# Tuning a minibinder against a putative bacterial endonuclease

The target is a putative endonuclease from bacteria.

Target sequence: MEDLYFVYIIYSPKINQFYIGSTNDLEARLRHHNSGATPSTKKGAPEWTIRYIEDFQTKSDALKREIQIKRKKSRKYIDFLISSAG

Starting binder sequence: QKEREKRERLMLRRVHKAIGVWLRLLPPGQYSLDKIANRMEALEKEPDLSEKTRRILREIREAARTMSPEEFRDWFLAQ

All structures and effects described here are computed from predicted binding interfaces rather than measured.

## 1. I56T

Computed binding holds about level with I56T, so the starting design remains the reference, the design that each mutant is built from and compared with. Neither isoleucine nor threonine at this site in binder helix 3 keeps contact with the target.

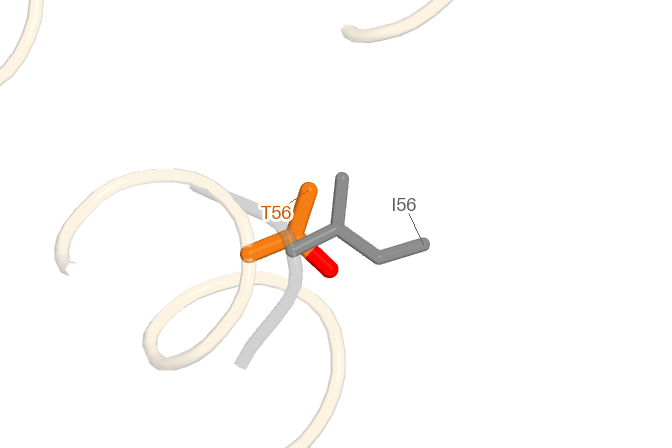
I56T, with the old side chain gray and the new one orange; target residues, blue in other close-ups, are too distant to draw. Each close-up shows one of several predicted models, with close polar atoms joined by dashes; the text counts only contacts that most of the models share.

## 2. Y31D

Y31D is strongly disfavored by the calculation and is dropped. In a binder loop, Y31 only grazes target A85, while the aspartate rests against target G86. These contacts do not explain the loss, though the aromatic ring may help support the loop.

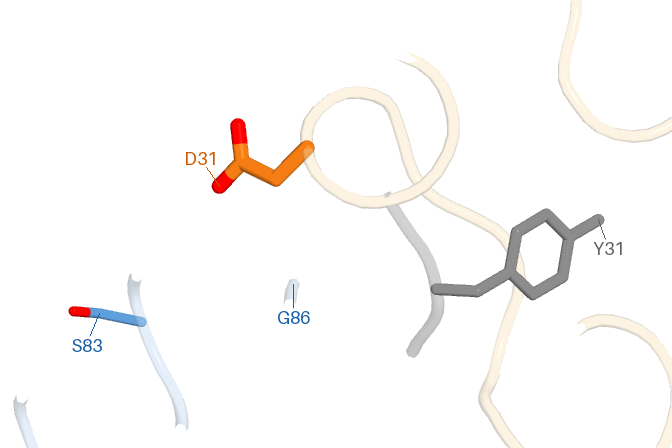
Y31D near target S83 and G86, with the old binder laid onto the new pose.

## 3. L26E and Q30G

With L26E and Q30G, computed binding falls sharply, and the reference stands. Both sit in a binder loop, where L26 lies against target I50, R51 and I53, and Q30 skims target R51, I82 and A85. The mutant cannot be placed reliably on the target. A charge facing hydrophobic isoleucines or a loop loosened by glycine could be responsible.

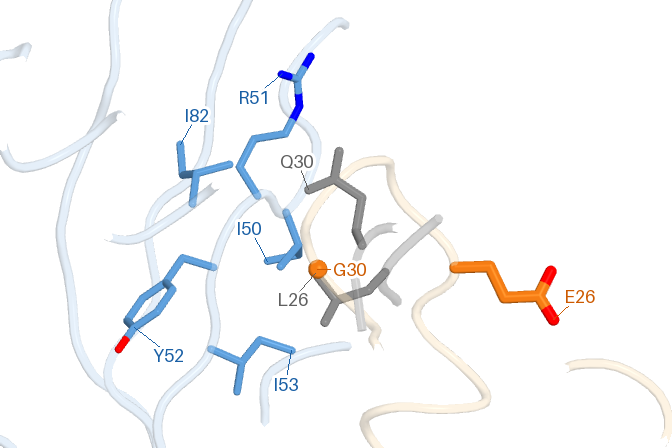
L26E and Q30G with target I50, R51, Y52, I53 and I82.

## 4. A18L and K35Q

The mutant carrying A18L and K35Q is expected to be a much weaker binder and is set aside. In binder helix 1, A18 just reaches target L4 and D55, whereas leucine presses against D55. In helix 2, K35 contacts target G86, while glutamine meets A85 and hydrogen bonds to its backbone. Hydrophobic bulk beside the charged D55 may be costly, but neither change is tested alone.

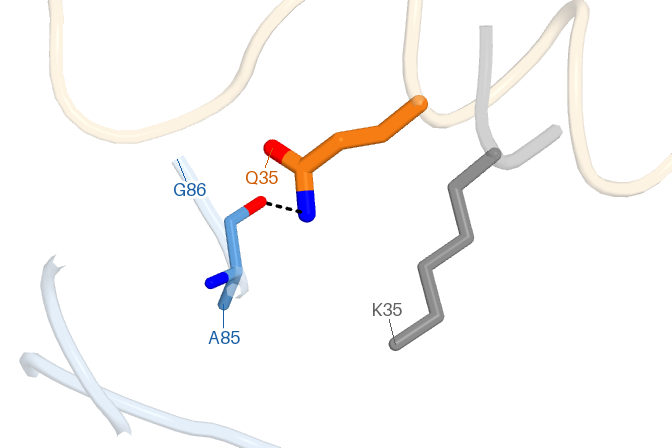
K35Q with target A85 and G86.

## 5. R14K and A18K

Together, R14K and A18K are expected to reduce affinity greatly, so neither is kept. R14, in binder helix 1, lies along target L4 and Q57 and hydrogen bonds to Q57, with the small A18 one turn away. The mutant's placement is too uncertain to assign contacts. Lysine may be a poor substitute at 14, too large at 18, or both.

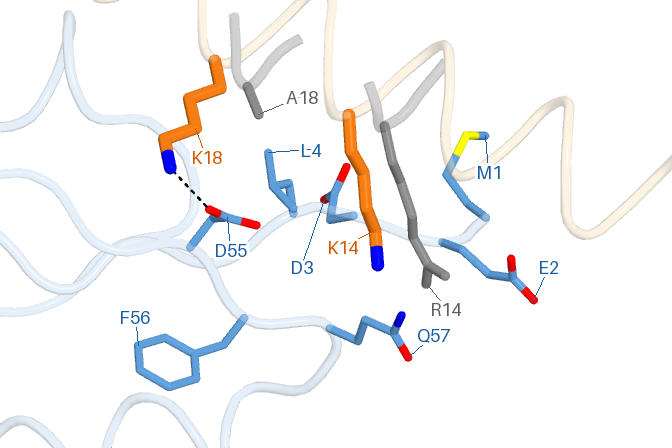
R14K and A18K with target residues including D3, L4, D55 and Q57.

## 6. R24D and L26Y

The calculation heavily disfavors R24D with L26Y, leaving the reference unchanged. R24 in binder helix 1 forms a salt bridge with target E27, and binder L26 covers target I50, R51 and I53. No dependable binding arrangement emerges for the mutant. Aspartate could repel E27, and tyrosine may not fit where leucine does.

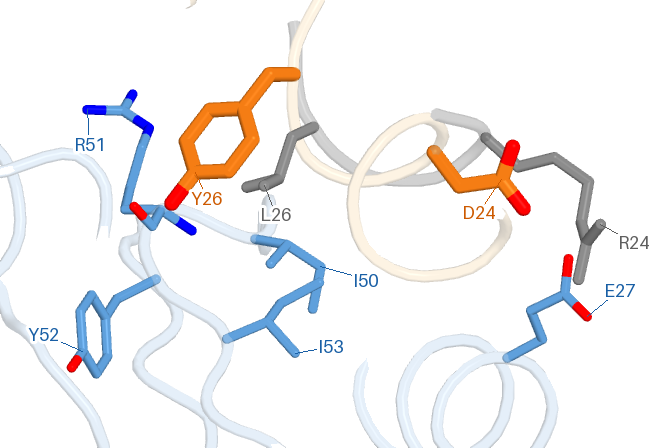
L26Y and R24D near target E27 and I50 through I53, with the mutant laid onto the earlier design's pose.

## 7. K6A

Computed binding goes up with K6A, and this mutant becomes the reference. Neither lysine nor alanine at this site in binder helix 1 holds a contact with the target, so contacts do not explain the gain. Alanine's preference for helices may play a part.

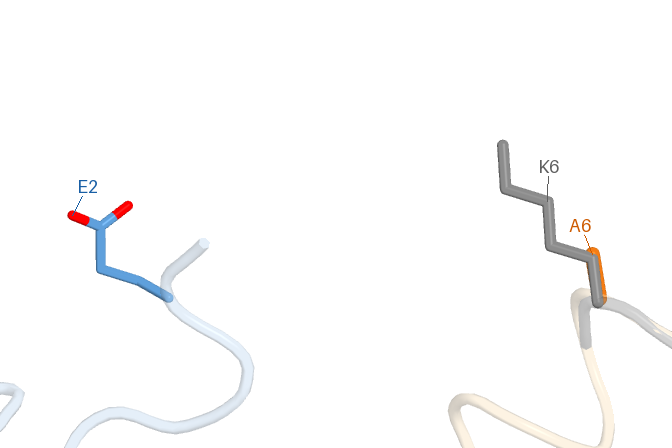
K6A with target E2.

## 8. M11L

M11L is expected to reduce affinity and is not carried forward. Both methionine and leucine at this position in binder helix 1 lack lasting target contacts, which leaves the decline unexplained.

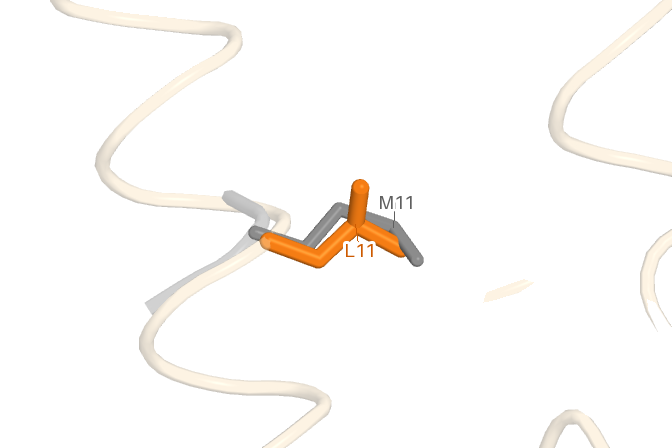
M11L, with no target residue close enough to draw.

## 9. E46L

With E46L, computed binding goes down, and the reference keeps its glutamate. This binder loop position does not consistently engage the target in either form, although binder K35 gains a contact with target A85. The contacts offer no clear cause; leucine may simply suit the loop less well than a charged residue.

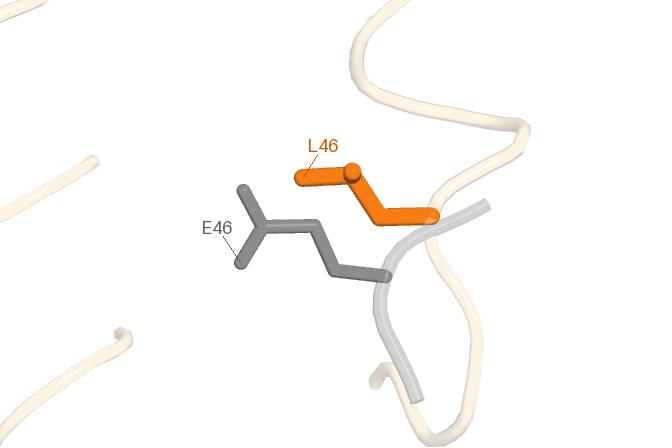
E46L, with no target residue within drawing range.

## 10. R24H and Y31H

The combination of R24H and Y31H is expected to be a weaker binder and is discarded. Binder H24 touches and hydrogen bonds to target E27, replacing arginine's salt bridge. Binder Y31 rests against target G86 in the current reference, while H31 only brushes A85 and G86. Binder K17 also loses its contact with target F6, and K35 its hydrogen bond to the target S84 backbone. Giving up the charge pair with E27 plausibly contributes, though its share is unknown.

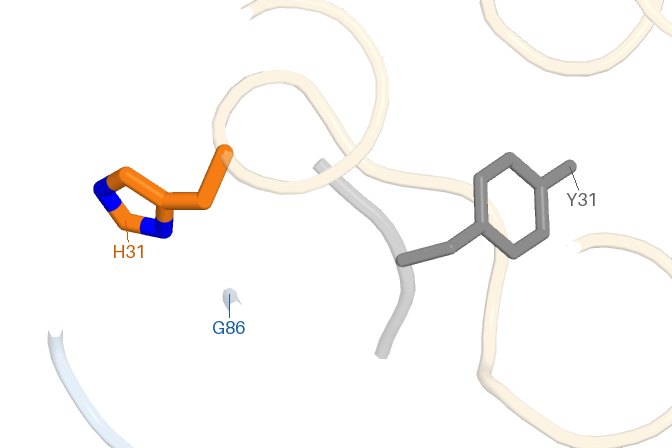
Y31H near target G86, with the old binder laid onto the new pose.

## 11. V21A and W22R

With V21A and W22R, computed binding rises sharply, and both join K6A in the reference. In binder helix 1, A21 keeps valine's contact with target F6. Next to it, W22 lies against target I53 and G86. Arginine retains the I53 contact, hydrogen bonds to the I53 backbone and forms a salt bridge with target D55. Binder K17 meanwhile leaves target L4 and F6 for a salt bridge with D3.

Arginine appears well matched to this target strand: its long stem can cover a hydrophobic side chain while its charged tip reaches backbone and carboxylate oxygens. This mutant does not separate its effect from that of V21A.

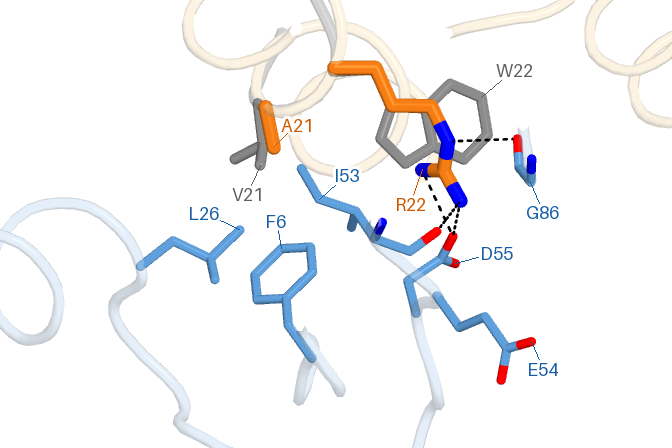
W22R and V21A with target F6, L26, I53, E54, D55 and G86.

## 12. A18K

On its own, A18K is strongly disfavored by the calculation, so alanine stays. Where binder A18 only skirts target L4 and D55, lysine contacts both and forms a salt bridge with D55. However, binder L10, R14 and K17 all lose close contact with target D3, and K17 turns toward target L4, F6 and the N24 backbone.

A long side chain here probably disturbs how helix 1 sits, costing more than the new salt bridge returns. That reading also fits the earlier double mutants containing A18L or A18K.

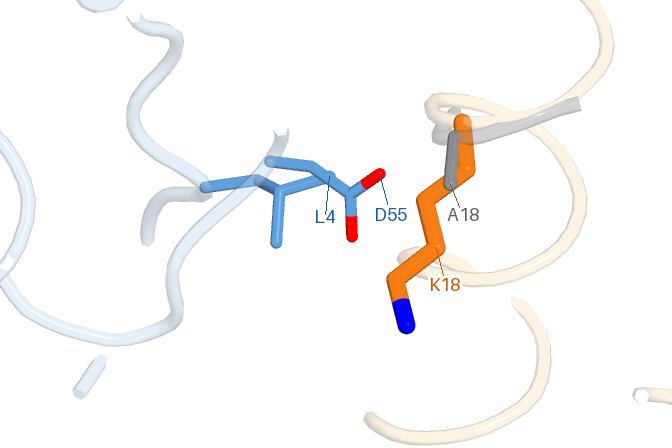
A18K with target L4 and D55.

## 13. R14N and Y31I

Pairing R14N with Y31I is expected to reduce affinity, and the reference holds. Binder R14 spans target D3, L4 and Q57, hydrogen bonding to Q57 and the D3 backbone; the shorter asparagine reaches only L4. Binder I31 loses tyrosine's faint touch on target A85. Binder L10 shifts from target D3 to M1, and K17 toward L4 and F6. Lost reach at 14 is a plausible cause, though Y31I may contribute.

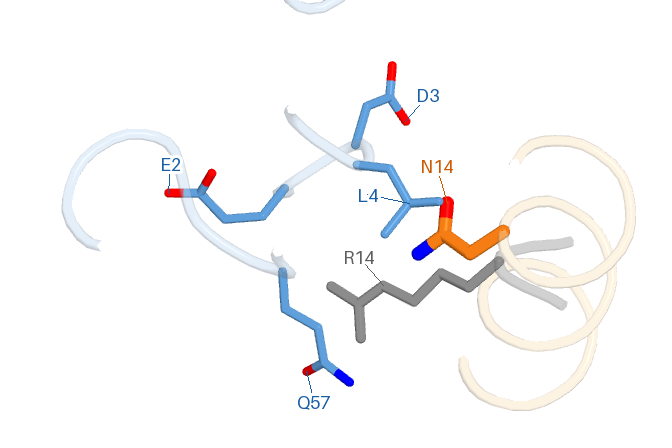
R14N with target E2, D3, L4 and Q57.

## 14. R22A

Computed binding drops steeply with R22A, and arginine is retained. Alanine scarcely reaches target I53 and makes neither the backbone hydrogen bond nor the D55 salt bridge. Binder K35 gains contact with target G86, while K17 sits less closely against D3. This single change shows that the reference's predicted binding depends heavily on R22.

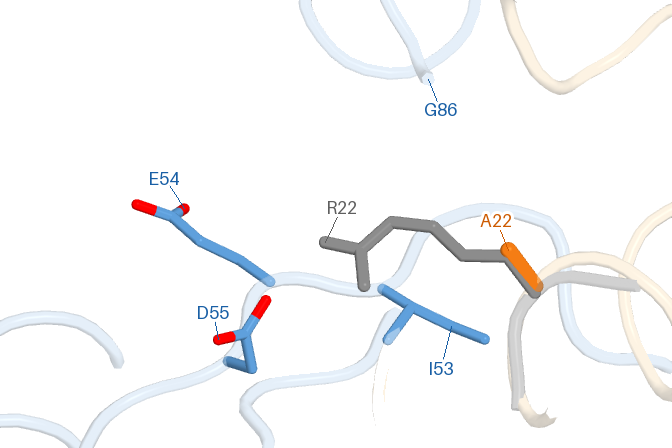
R22A with target I53, E54, D55 and G86.

## 15. R22M and Y31R

The mutant with R22M and Y31R is expected to be a far weaker binder and is not kept. Binder M22 makes only glancing contact with target I53, and R31 settles against target G86. The binder shifts, and its L10, R13 and R14 lose interactions with target D3. Methionine is long but lacks arginine's charge and hydrogen bond donors, suggesting that length alone is insufficient, although Y31R clouds the comparison.

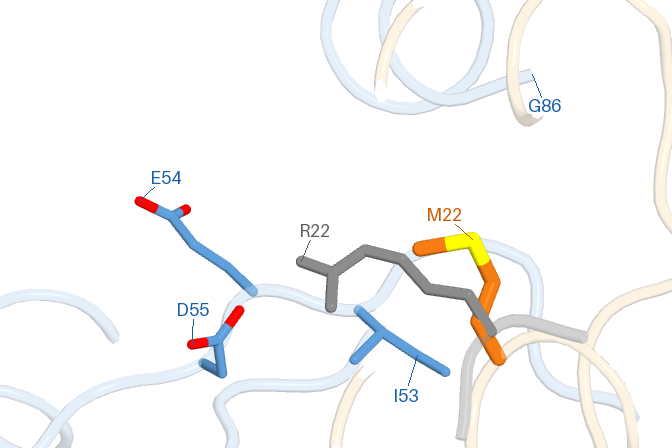
R22M with target I53, E54, D55 and G86.

## 16. R14F and Q30Y

R14F with Q30Y leaves computed binding essentially unchanged, and neither is adopted. Binder F14 lacks arginine's hydrogen bonds but covers target E2, D3, L4 and Q57. Binder Y30 sits more firmly against target R51 and I82 than glutamine does. Binder L10 and R13 move from target D3 to E2, and K17 toward L4. Aromatic contact may make up for the lost polar interactions, or the two changes may offset each other.

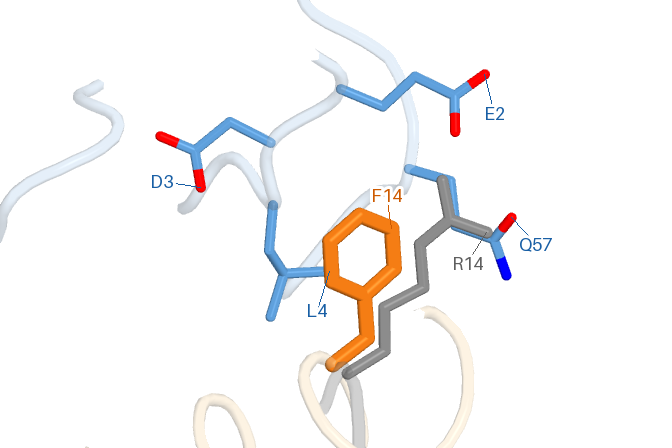
R14F with target E2, D3, L4 and Q57.

## 17. Q1N

The calculation is about neutral on Q1N, so the reference stays. Neither amide side chain at the binder's N terminus maintains contact with the target.

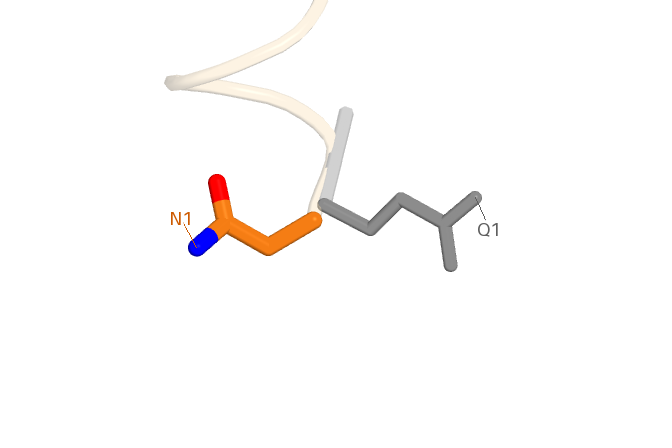
Q1N, with no target residue near enough to draw.

## The resulting design and what the predictions favor

The best design overall carries K6A, V21A and W22R. It is expected to be a much stronger binder than the start, and its interface is predicted with confidence.

Final binder sequence: QKEREARERLMLRRVHKAIGARLRLLPPGQYSLDKIANRMEALEKEPDLSEKTRRILREIREAARTMSPEEFRDWFLAQ

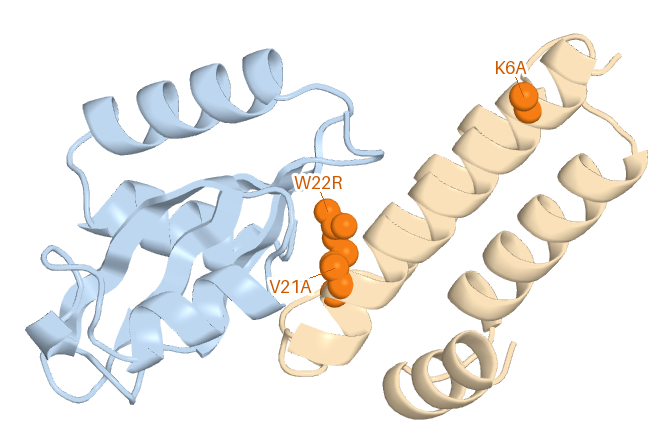
The whole final complex, with the target pale blue, the binder pale orange and the side chains that differ from the start as orange spheres.

The predictions most clearly favor arginine at binder position 22, where it engages target I53, its backbone and D55. Hydrophobic contacts lie alongside: binder A21 meets target F6, binder L25 meets target L26 and I50, and binder L26 covers target I50 through I53.

Around this center, the favored design offers positive side chains to the target's acids: binder R13 and K17 pair with D3, and R39 with D55. Binder K35 hydrogen bonds to the target S84 backbone. Binder position 14 seems to need a side chain that spans target D3, L4 and Q57, as arginine does and as phenylalanine does in the presence of Q30Y.

The predictions favor keeping binder position 18 small, even when a longer residue could add a salt bridge, and they argue against removing R22 or placing aspartate at 31. Less certainly, since the evidence comes from paired changes, they also discourage replacing binder R24 or putting a charged or bulky aromatic residue in place of binder L26.